The starting design was a 113-residue nanobody directed at the death domain of Pelle from Drosophila melanogaster.

Target sequence: GSHMSHLDNTMAIRLLPLPVRAQLCAHLDALDVWQQLATAVKLYPDQVEQISSQKQRGRSASNEFLNIWGGQYNHTVQTLFALFKKLKLHNAMRLIKDYVSEDLHKYI

Starting nanobody: QVQLQESGGGLVQPGGSLRLSCAASGTSSISPDTGWYRQAPGKERELVASIFGGIIELYAESVEGRFTISRDNVKNTLYLQMNSLKPEDTAMYYCRDFESGSWGQGTQVTVSS

Here is the predicted structure of the unmutated complex.
Amino acid sequence: GSHMSHLDNTMAIRLLPLPVRAQLCAHLDALDVWQQLATAVKLYPDQVEQISSQKQRGRSASNEFLNIWGGQYNHTVQTLFALFKKLKLHNAMRLIKDYVSEDLHKYI
Amino acid sequence: QVQLQESGGGLVQPGGSLRLSCAASGTSSISPDTGWYRQAPGKERELVASIFGGIIELYAESVEGRFTISRDNVKNTLYLQMNSLKPEDTAMYYCRDFESGSWGQGTQVTVSS
């Protein structure tokens, strides 16, 4: 089994510093890309509806995406970075670059 | 701690193909965040292919369209399919588990006439 006494080279999405998460969500919400994110990771219909419902309540759709998808076991800031690259969201990648392996910076 | 072992390297002519494997030993699992690196003589080790969350694939520009990373969760094995090989692909290839930080010992790929 995995060894839990040391952090590996990855960071869980929930551990992003709150200012960074807020800036990221503001950026993604301004682009209105939550449906593209949800489609790319194949969220189930009830998860999509959960995000849509929060947006209708005036809340951040991007933040709810990160709660649902980023709360799943094994989804890390590196996974999020890779998702942003796949969707060509380069400014979003820059916002989180300090929390991923330097080996991935070449993709920005 | 995950222990990793690469295999499948060898000597191949330009234009040929090889499939590399990376297996975890014992009761350990390869994490969803894994990649293949290579190191040519006199160069720094570079990431050439990676898969994140078990599903999102990234490739270096130099190998995009020619290499494909994949995994078999039943066999607990990471693969790198390498097609249209070029002499520039000659290197020691390593797999890495990003969660544990573990490296394999490497497998040599040599592309030569």

Residues are numbered sequentially along each chain, not by an antibody convention. All structures and outcomes here are computed predictions, plausible but untested by experiment.

The nanobody's CDR2 lay against a helical surface, with Phe52, Ile56 and Leu58 gathered around target Ala82. In CDR1, Pro32 rested on target Asn74 and Asp33 hydrogen-bonded to target Thr76 and Thr79. Framework Tyr37 and CDR3 Arg96 engaged target Asp103, while the backbones of framework Leu47 and Ala60 bonded to target Lys106 and Tyr107. Each candidate was built on, and compared with, the best design so far, called the template.

## Candidate 1

Three substitutions came together: proline 32 to tyrosine, phenylalanine 52 to serine and phenylalanine 98 to tryptophan. Pro32 had touched target Asn74, Phe52 had covered target Gln78, Thr79, Ala82 and Leu104, and Phe98 in CDR3 had only grazed the target. The result was a large predicted loss. Tyr32 added target Tyr73 and Trp98 reached Leu104, but Ser52 kept only Thr79. Uncovering the helical patch may have been costly, though the three effects could not be separated.

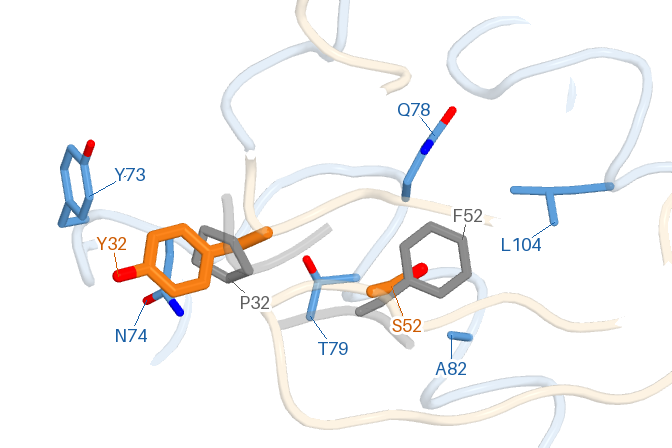
Phenylalanine 52 to serine and proline 32 to tyrosine, with old side chains gray, new ones orange, and target residues, including Asn74, Thr79 and Ala82, blue. Each close-up shows one of several predicted models, with close polar atoms joined by dashes; a bond that most other predictions lack is treated as absent in the text.

## Candidate 2

Phenylalanine 98, which brushed target Asp8, Asn9, Thr10 and Gln78, was changed to tyrosine. This was predicted to be harmful. Tyr98 made no firm contact, and binder Leu47 traded its backbone bond to target Lys106 for packing on Tyr107. The hydroxyl may have been accommodated poorly without a partner.

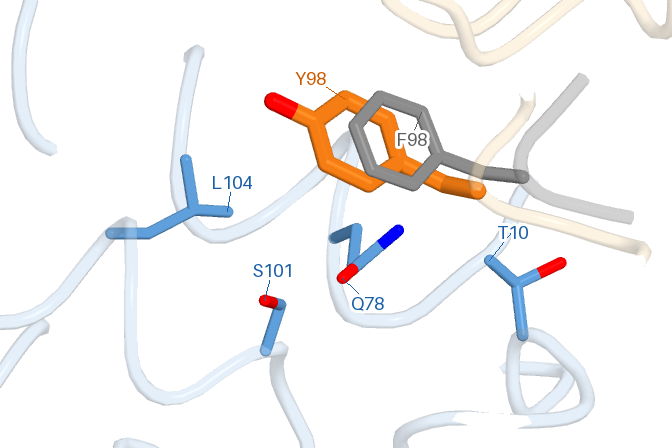
Phenylalanine 98 to tyrosine, beside target Thr10, Gln78, Ser101 and Leu104.

## Candidate 3

This candidate combined serine 28 to aspartate in CDR1, phenylalanine 52 to leucine and glycine 101 to lysine in CDR3. Of the original residues, only Phe52 had packed firmly. The modelled interface deteriorated sharply. Asp28 stayed clear of the target and Lys101 met target Asp8, while Leu52 retained Ala82 and Leu104 but lost Gln78 and Thr79. Reduced coverage was a possible cause, though not an isolated one.

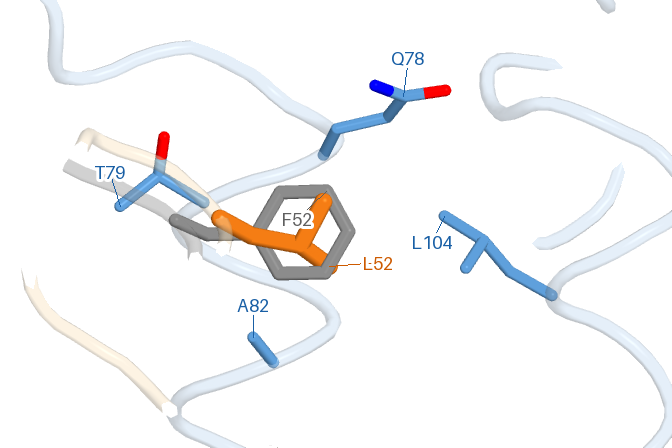
Phenylalanine 52 to leucine, with target Gln78, Thr79, Ala82 and Leu104.

## Candidate 4

The substitution of aspartate 33 to proline involved the hydrogen-bond partner of target Thr76 and Thr79. It was predicted to diminish binding greatly, and the nanobody could no longer be placed reliably. Proline's side chain cannot accept hydrogen bonds, and its ring may also have distorted CDR1.

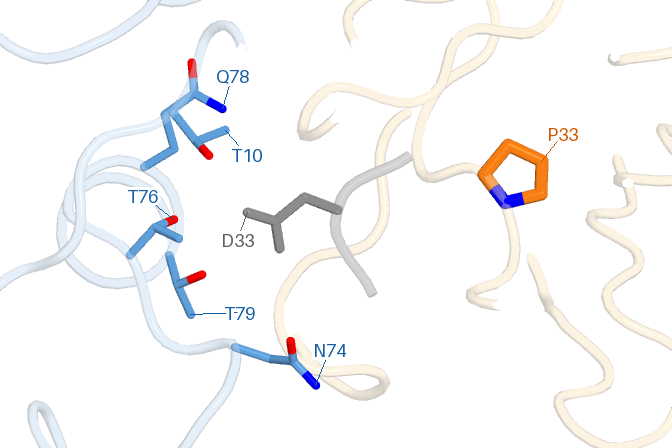
Aspartate 33 to proline, overlaid on the template's pose near target Thr76 and Thr79.

## Candidate 5

Phenylalanine 52 to methionine altered the residue spanning target Gln78, Thr79, Ala82 and Leu104. A predicted loss followed. Met52 kept all of these except Gln78, suggesting that a flexible hydrophobic chain filled the site less well than a flat ring.

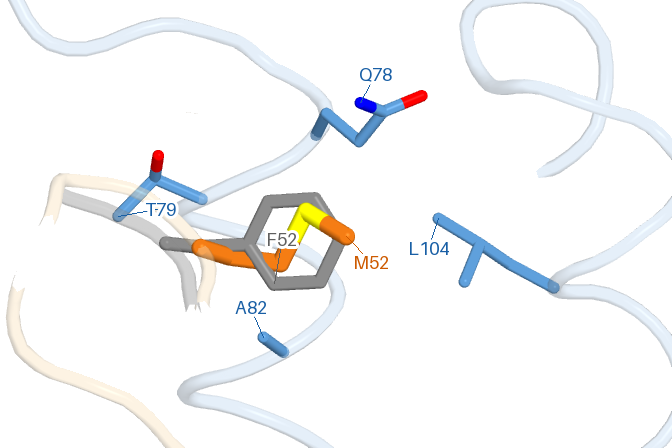
Phenylalanine 52 to methionine, facing target Gln78, Thr79, Ala82 and Leu104.

## Candidate 6

In CDR3, glutamate 99, lightly touching target Asn9 and Thr10, was changed to valine. The modelled interface deteriorated. Val99 packed on Thr10 and no contact disappeared, so the contacts left the result unexplained.

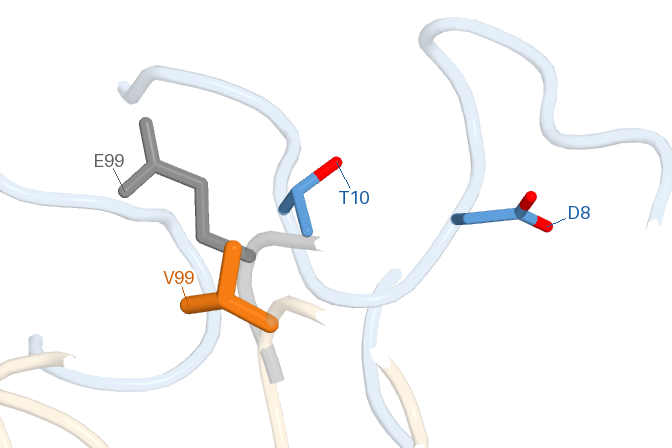
Glutamate 99 to valine, near target Asp8 and Thr10.

## Candidate 7

The substitutions were aspartate 33 to glutamate, phenylalanine 52 to histidine and glutamate 99 to isoleucine. The old residues had, respectively, bonded to target Thr76 and Thr79, covered the patch around Ala82, and skimmed Asn9 and Thr10. The combination was predicted to boost binding and became the template. Glu33 bonded to target Gln78 and Thr79, His52 preserved the phenylalanine's contacts, Ile99 packed on Thr10, and binder Phe98 settled on target Ser101. A longer acid and a polar ring plausibly suited this partly polar surface, but no substitution could be credited individually.

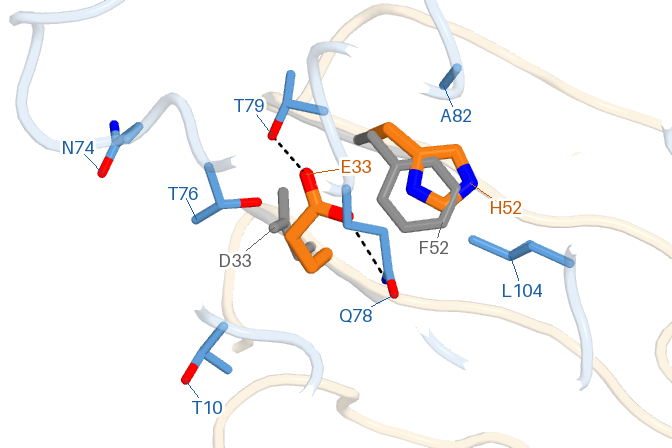
Phenylalanine 52 to histidine and aspartate 33 to glutamate, with target Thr76, Gln78, Thr79 and Ala82.

## Candidate 8

Proline 32 to tyrosine was joined by glycine 53 to proline in CDR2 and arginine 96 to glutamine. Pro32 had contacted target Asn74, Gly53 had lain close to Asn74, His75 and Thr79, and Arg96 had formed a salt bridge with Asp103. The set was predicted to be very harmful, leaving no dependable binding pose. Either removing the charge pair or constraining the CDR2 backbone could have been responsible.

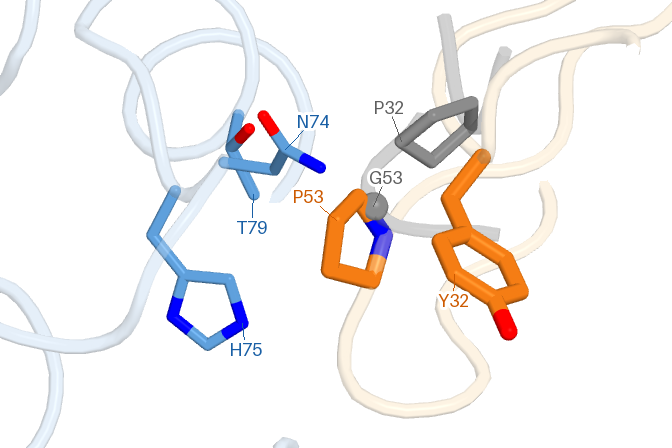
Glycine 53 to proline and proline 32 to tyrosine, near target Asn74, His75 and Thr79.

## Candidate 9

Leucine 58, packed against target Ala82, Lys85 and Tyr107, was changed to proline. The predicted loss was severe, and the model found no convincing placement. Proline probably removed hydrophobic packing and disturbed the neighbouring backbone, which bonded to target Tyr107.

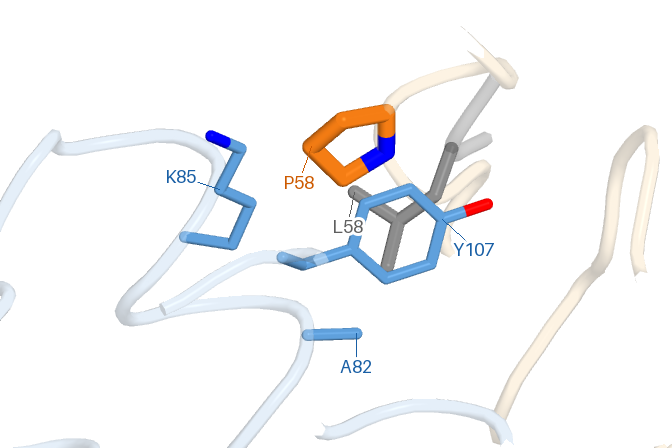
Leucine 58 to proline, superimposed on the template's pose beside target Ala82, Lys85 and Tyr107.

## Candidate 10

Proline 32 to tyrosine, at the contact with target Asn74, was now tested alone. It was predicted to be helpful and was carried forward. Tyr32 still packed on Asn74, while binder Glu33 gained packing on target Thr79 and binder Phe98 on Gln78. Replacing proline may have let CDR1 settle closer. The losses in candidates 1 and 8 therefore probably arose from the accompanying substitutions.

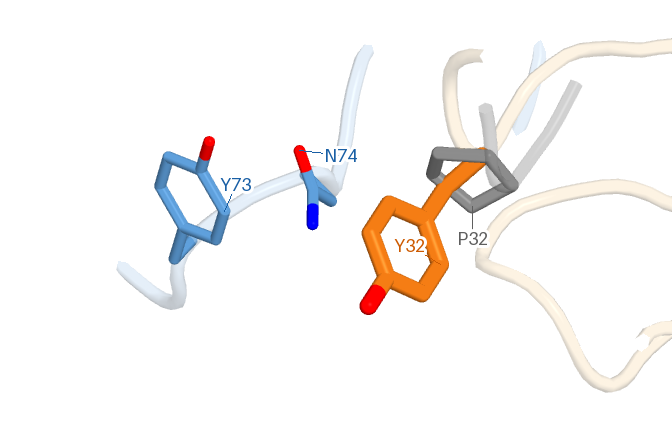
Proline 32 to tyrosine, beside target Tyr73 and Asn74.

## Candidate 11

Glycine 53 to asparagine added a side chain where the binder skirted target Asn74, His75 and Thr79. The modelled interface deteriorated markedly. Asn53 bonded to His75 and packed on Thr79, but binder Glu33 lost packing on target Gln78, and binder Ala60 its backbone bond to Tyr107. The added bulk may have shifted the nanobody, outweighing the local bond.

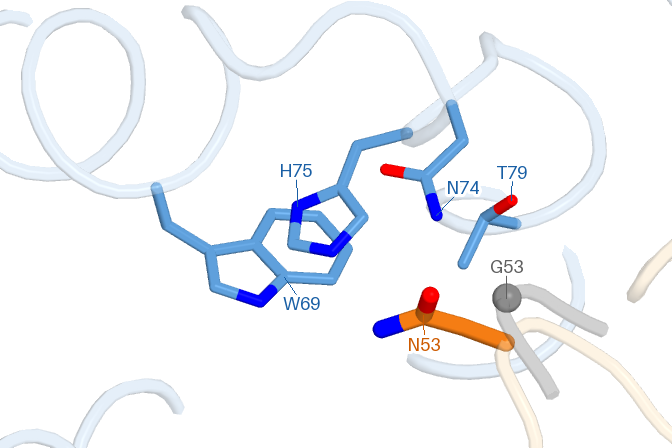
Glycine 53 to asparagine, with target Trp69, Asn74, His75 and Thr79.

## Candidate 12

Isoleucine 55, a CDR2 residue without a lasting target contact, was changed to tyrosine. This gave a predicted gain and a new template. Tyr55 hydrogen-bonded to target Trp69 and His75, binder Tyr32 reached target Tyr73, and the Gly53 backbone bonded to Asn74, although binder Phe98 lost its packing on Gln78. Tyrosine's length and hydroxyl apparently reached polar partners unavailable to isoleucine.

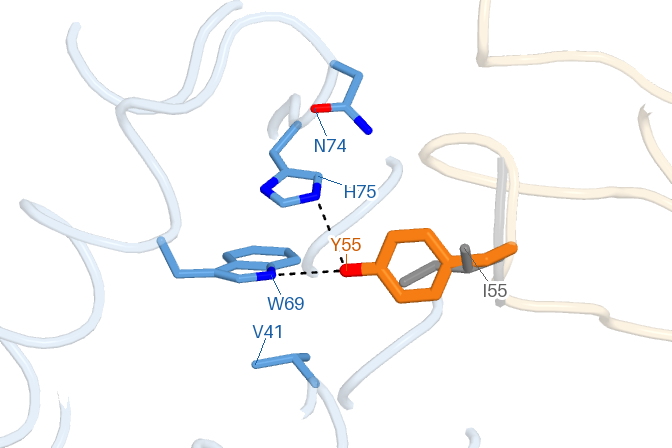
Isoleucine 55 to tyrosine, among target Val41, Trp69, Asn74 and His75.

## Candidate 13

This candidate carried tyrosine 32 to asparagine, histidine 52 to glutamine and glycine 101 to arginine. Tyr32 had packed on target Tyr73 and Asn74, His52 had covered the helical patch, and Gly101 had grazed Asp8 and Asn9. Together they were predicted to diminish binding. Asn32 lost Tyr73, Gln52 bonded to Gln78 but left Thr79 and Leu104, and Arg101 touched target His6. Binder Glu33 also switched from target Gln78 to Thr76. Losing two rings may have cost more than the new contacts returned.

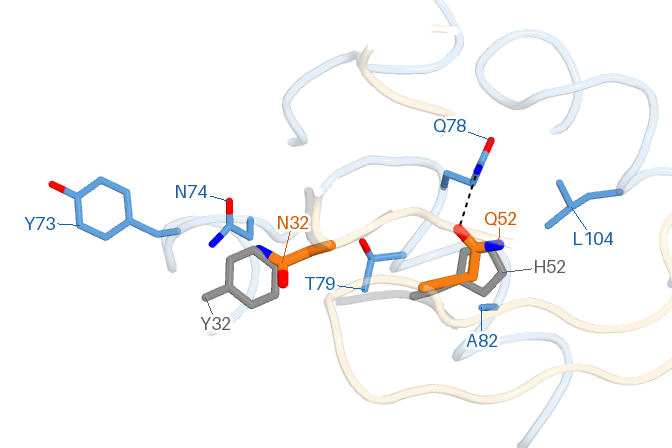
Histidine 52 to glutamine and tyrosine 32 to asparagine, with target Tyr73, Asn74, Gln78 and Leu104.

## Candidate 14

Isoleucine 99, by now only loosely touching target Asn9, Thr10 and Thr76, was changed to threonine. The substitution was predicted to be harmless but was not adopted. Thr99 bonded to Thr10, while binder Tyr59 lost a backbone bond to target Tyr107, and the two changes may have balanced.

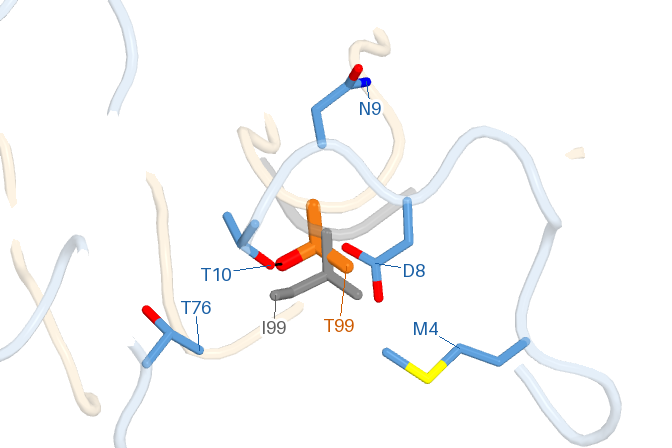
Isoleucine 99 to threonine, near target Asn9, Thr10 and Thr76.

## Candidate 15

Tyrosine 32 to arginine, glycine 53 to glutamine and, in CDR3, serine 100 to proline were combined. Tyr32 had rested on target Tyr73 and Asn74, Gly53 had bonded to Asn74, and Ser100 had skimmed Asn9. A large predicted loss resulted. Arg32 held no stable contact and Pro100 only brushed target Leu7. Gln53 bonded to target His75, but the bonds from binder Glu33 to Gln78 and from Tyr55 to Trp69 disappeared. The resemblance to candidate 11 suggested crowding at position 53, without isolating it.

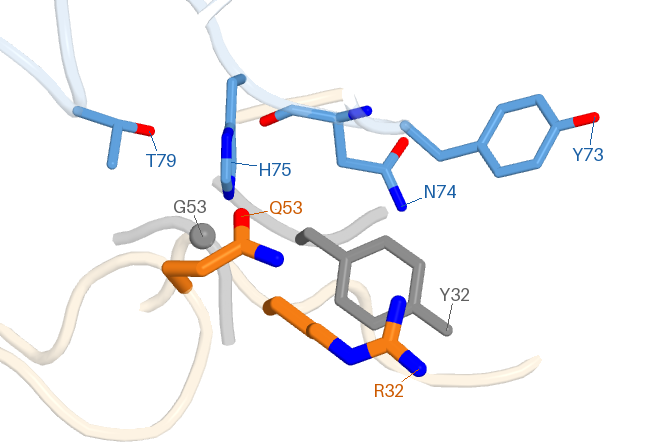
Glycine 53 to glutamine and tyrosine 32 to arginine, with target Tyr73, Asn74, His75 and Thr79.

## Candidate 16

Phenylalanine 98 to leucine replaced the ring resting on target Ser101. This was predicted to be harmful. Leu98 scarcely reached the target, binder Leu47 lost packing on target Asp103 and Leu104, and His52 lost Gln78. Together with candidate 2, this suggested that phenylalanine's particular shape supported neighbouring contacts.

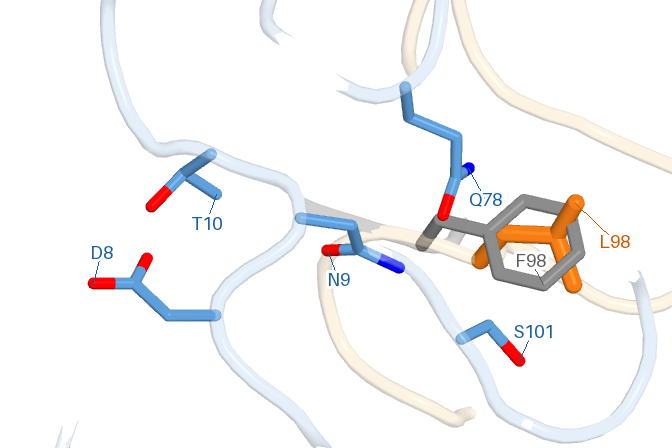
Phenylalanine 98 to leucine, near target Asn9, Gln78 and Ser101.

## Candidate 17

In CDR2, tyrosine 59, whose backbone bonded to target Tyr107, was changed to phenylalanine. The modelled interface was about as good as before, and the template was retained. Phe59 only grazed Tyr107, but binder Phe98 gained a backbone bond to target Asn9 and Ile99 packed on Thr10. The hydroxyl appeared dispensable.

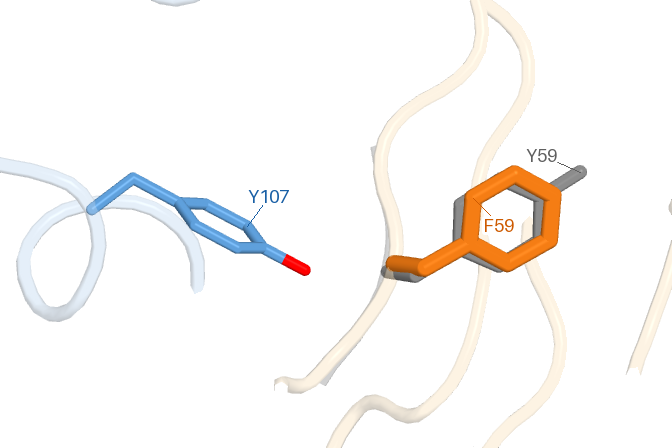
Tyrosine 59 to phenylalanine, beside target Tyr107.

## Candidate 18

Serine 100, in faint contact with target Asn9, was changed to asparagine. Predicted binding was essentially unchanged, and the template stood. Asn100 made no persistent contact, as expected of a peripheral position, although binder Phe98 regained packing on target Gln78.

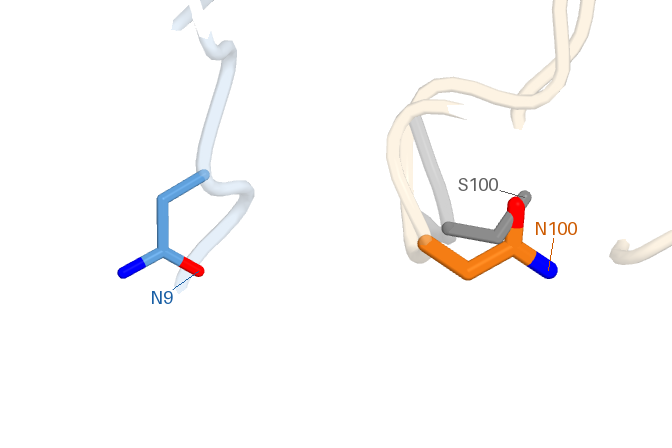
Serine 100 to asparagine, near target Asn9.

## The final design and the target's preferences

Candidate 12 was the best design overall, with a confidently modelled interface and a large predicted gain over the start. It carried proline 32 to tyrosine, aspartate 33 to glutamate, phenylalanine 52 to histidine, isoleucine 55 to tyrosine and glutamate 99 to isoleucine.

Final sequence: QVQLQESGGGLVQPGGSLRLSCAASGTSSISYETGWYRQAPGKERELVASIHGGYIELYAESVEGRFTISRDNVKNTLYLQMNSLKPEDTAMYYCRDFISGSWGQGTQVTVSS

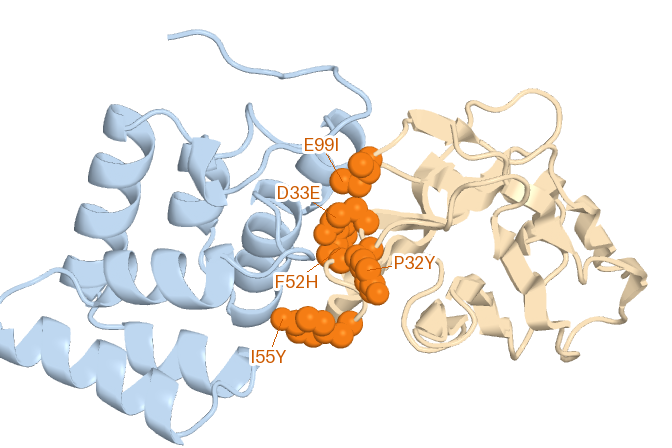
The final complex, with the target pale blue, the binder pale orange and side chains differing from the start as orange spheres.

The predictions favored a flat ring, histidine or phenylalanine, at binder position 52 over target Gln78, Thr79, Ala82 and Leu104, flanked by hydrophobic Ile56 and Leu58. They also favored an acid at 33 bonding to target Thr79, tyrosine at 32 against Tyr73 and Asn74, tyrosine at 55 reaching Trp69 and His75, and phenylalanine at 98. Binder Arg96, finally paired with target Asp8 and Asp103, and Tyr37, bonded to Asp103, persisted throughout the templates, though neither was tested alone.

The predictions disfavored proline at 33 or 58, non-aromatic residues at 52, and every tested replacement of Gly53, even those adding a hydrogen bond. Positions 59 and 100 tolerated conservative changes, and 99 accepted isoleucine or threonine, although valine had fared worse than glutamate. Overall, new contacts tended to help when they left the central packing and its surrounding hydrogen bonds intact.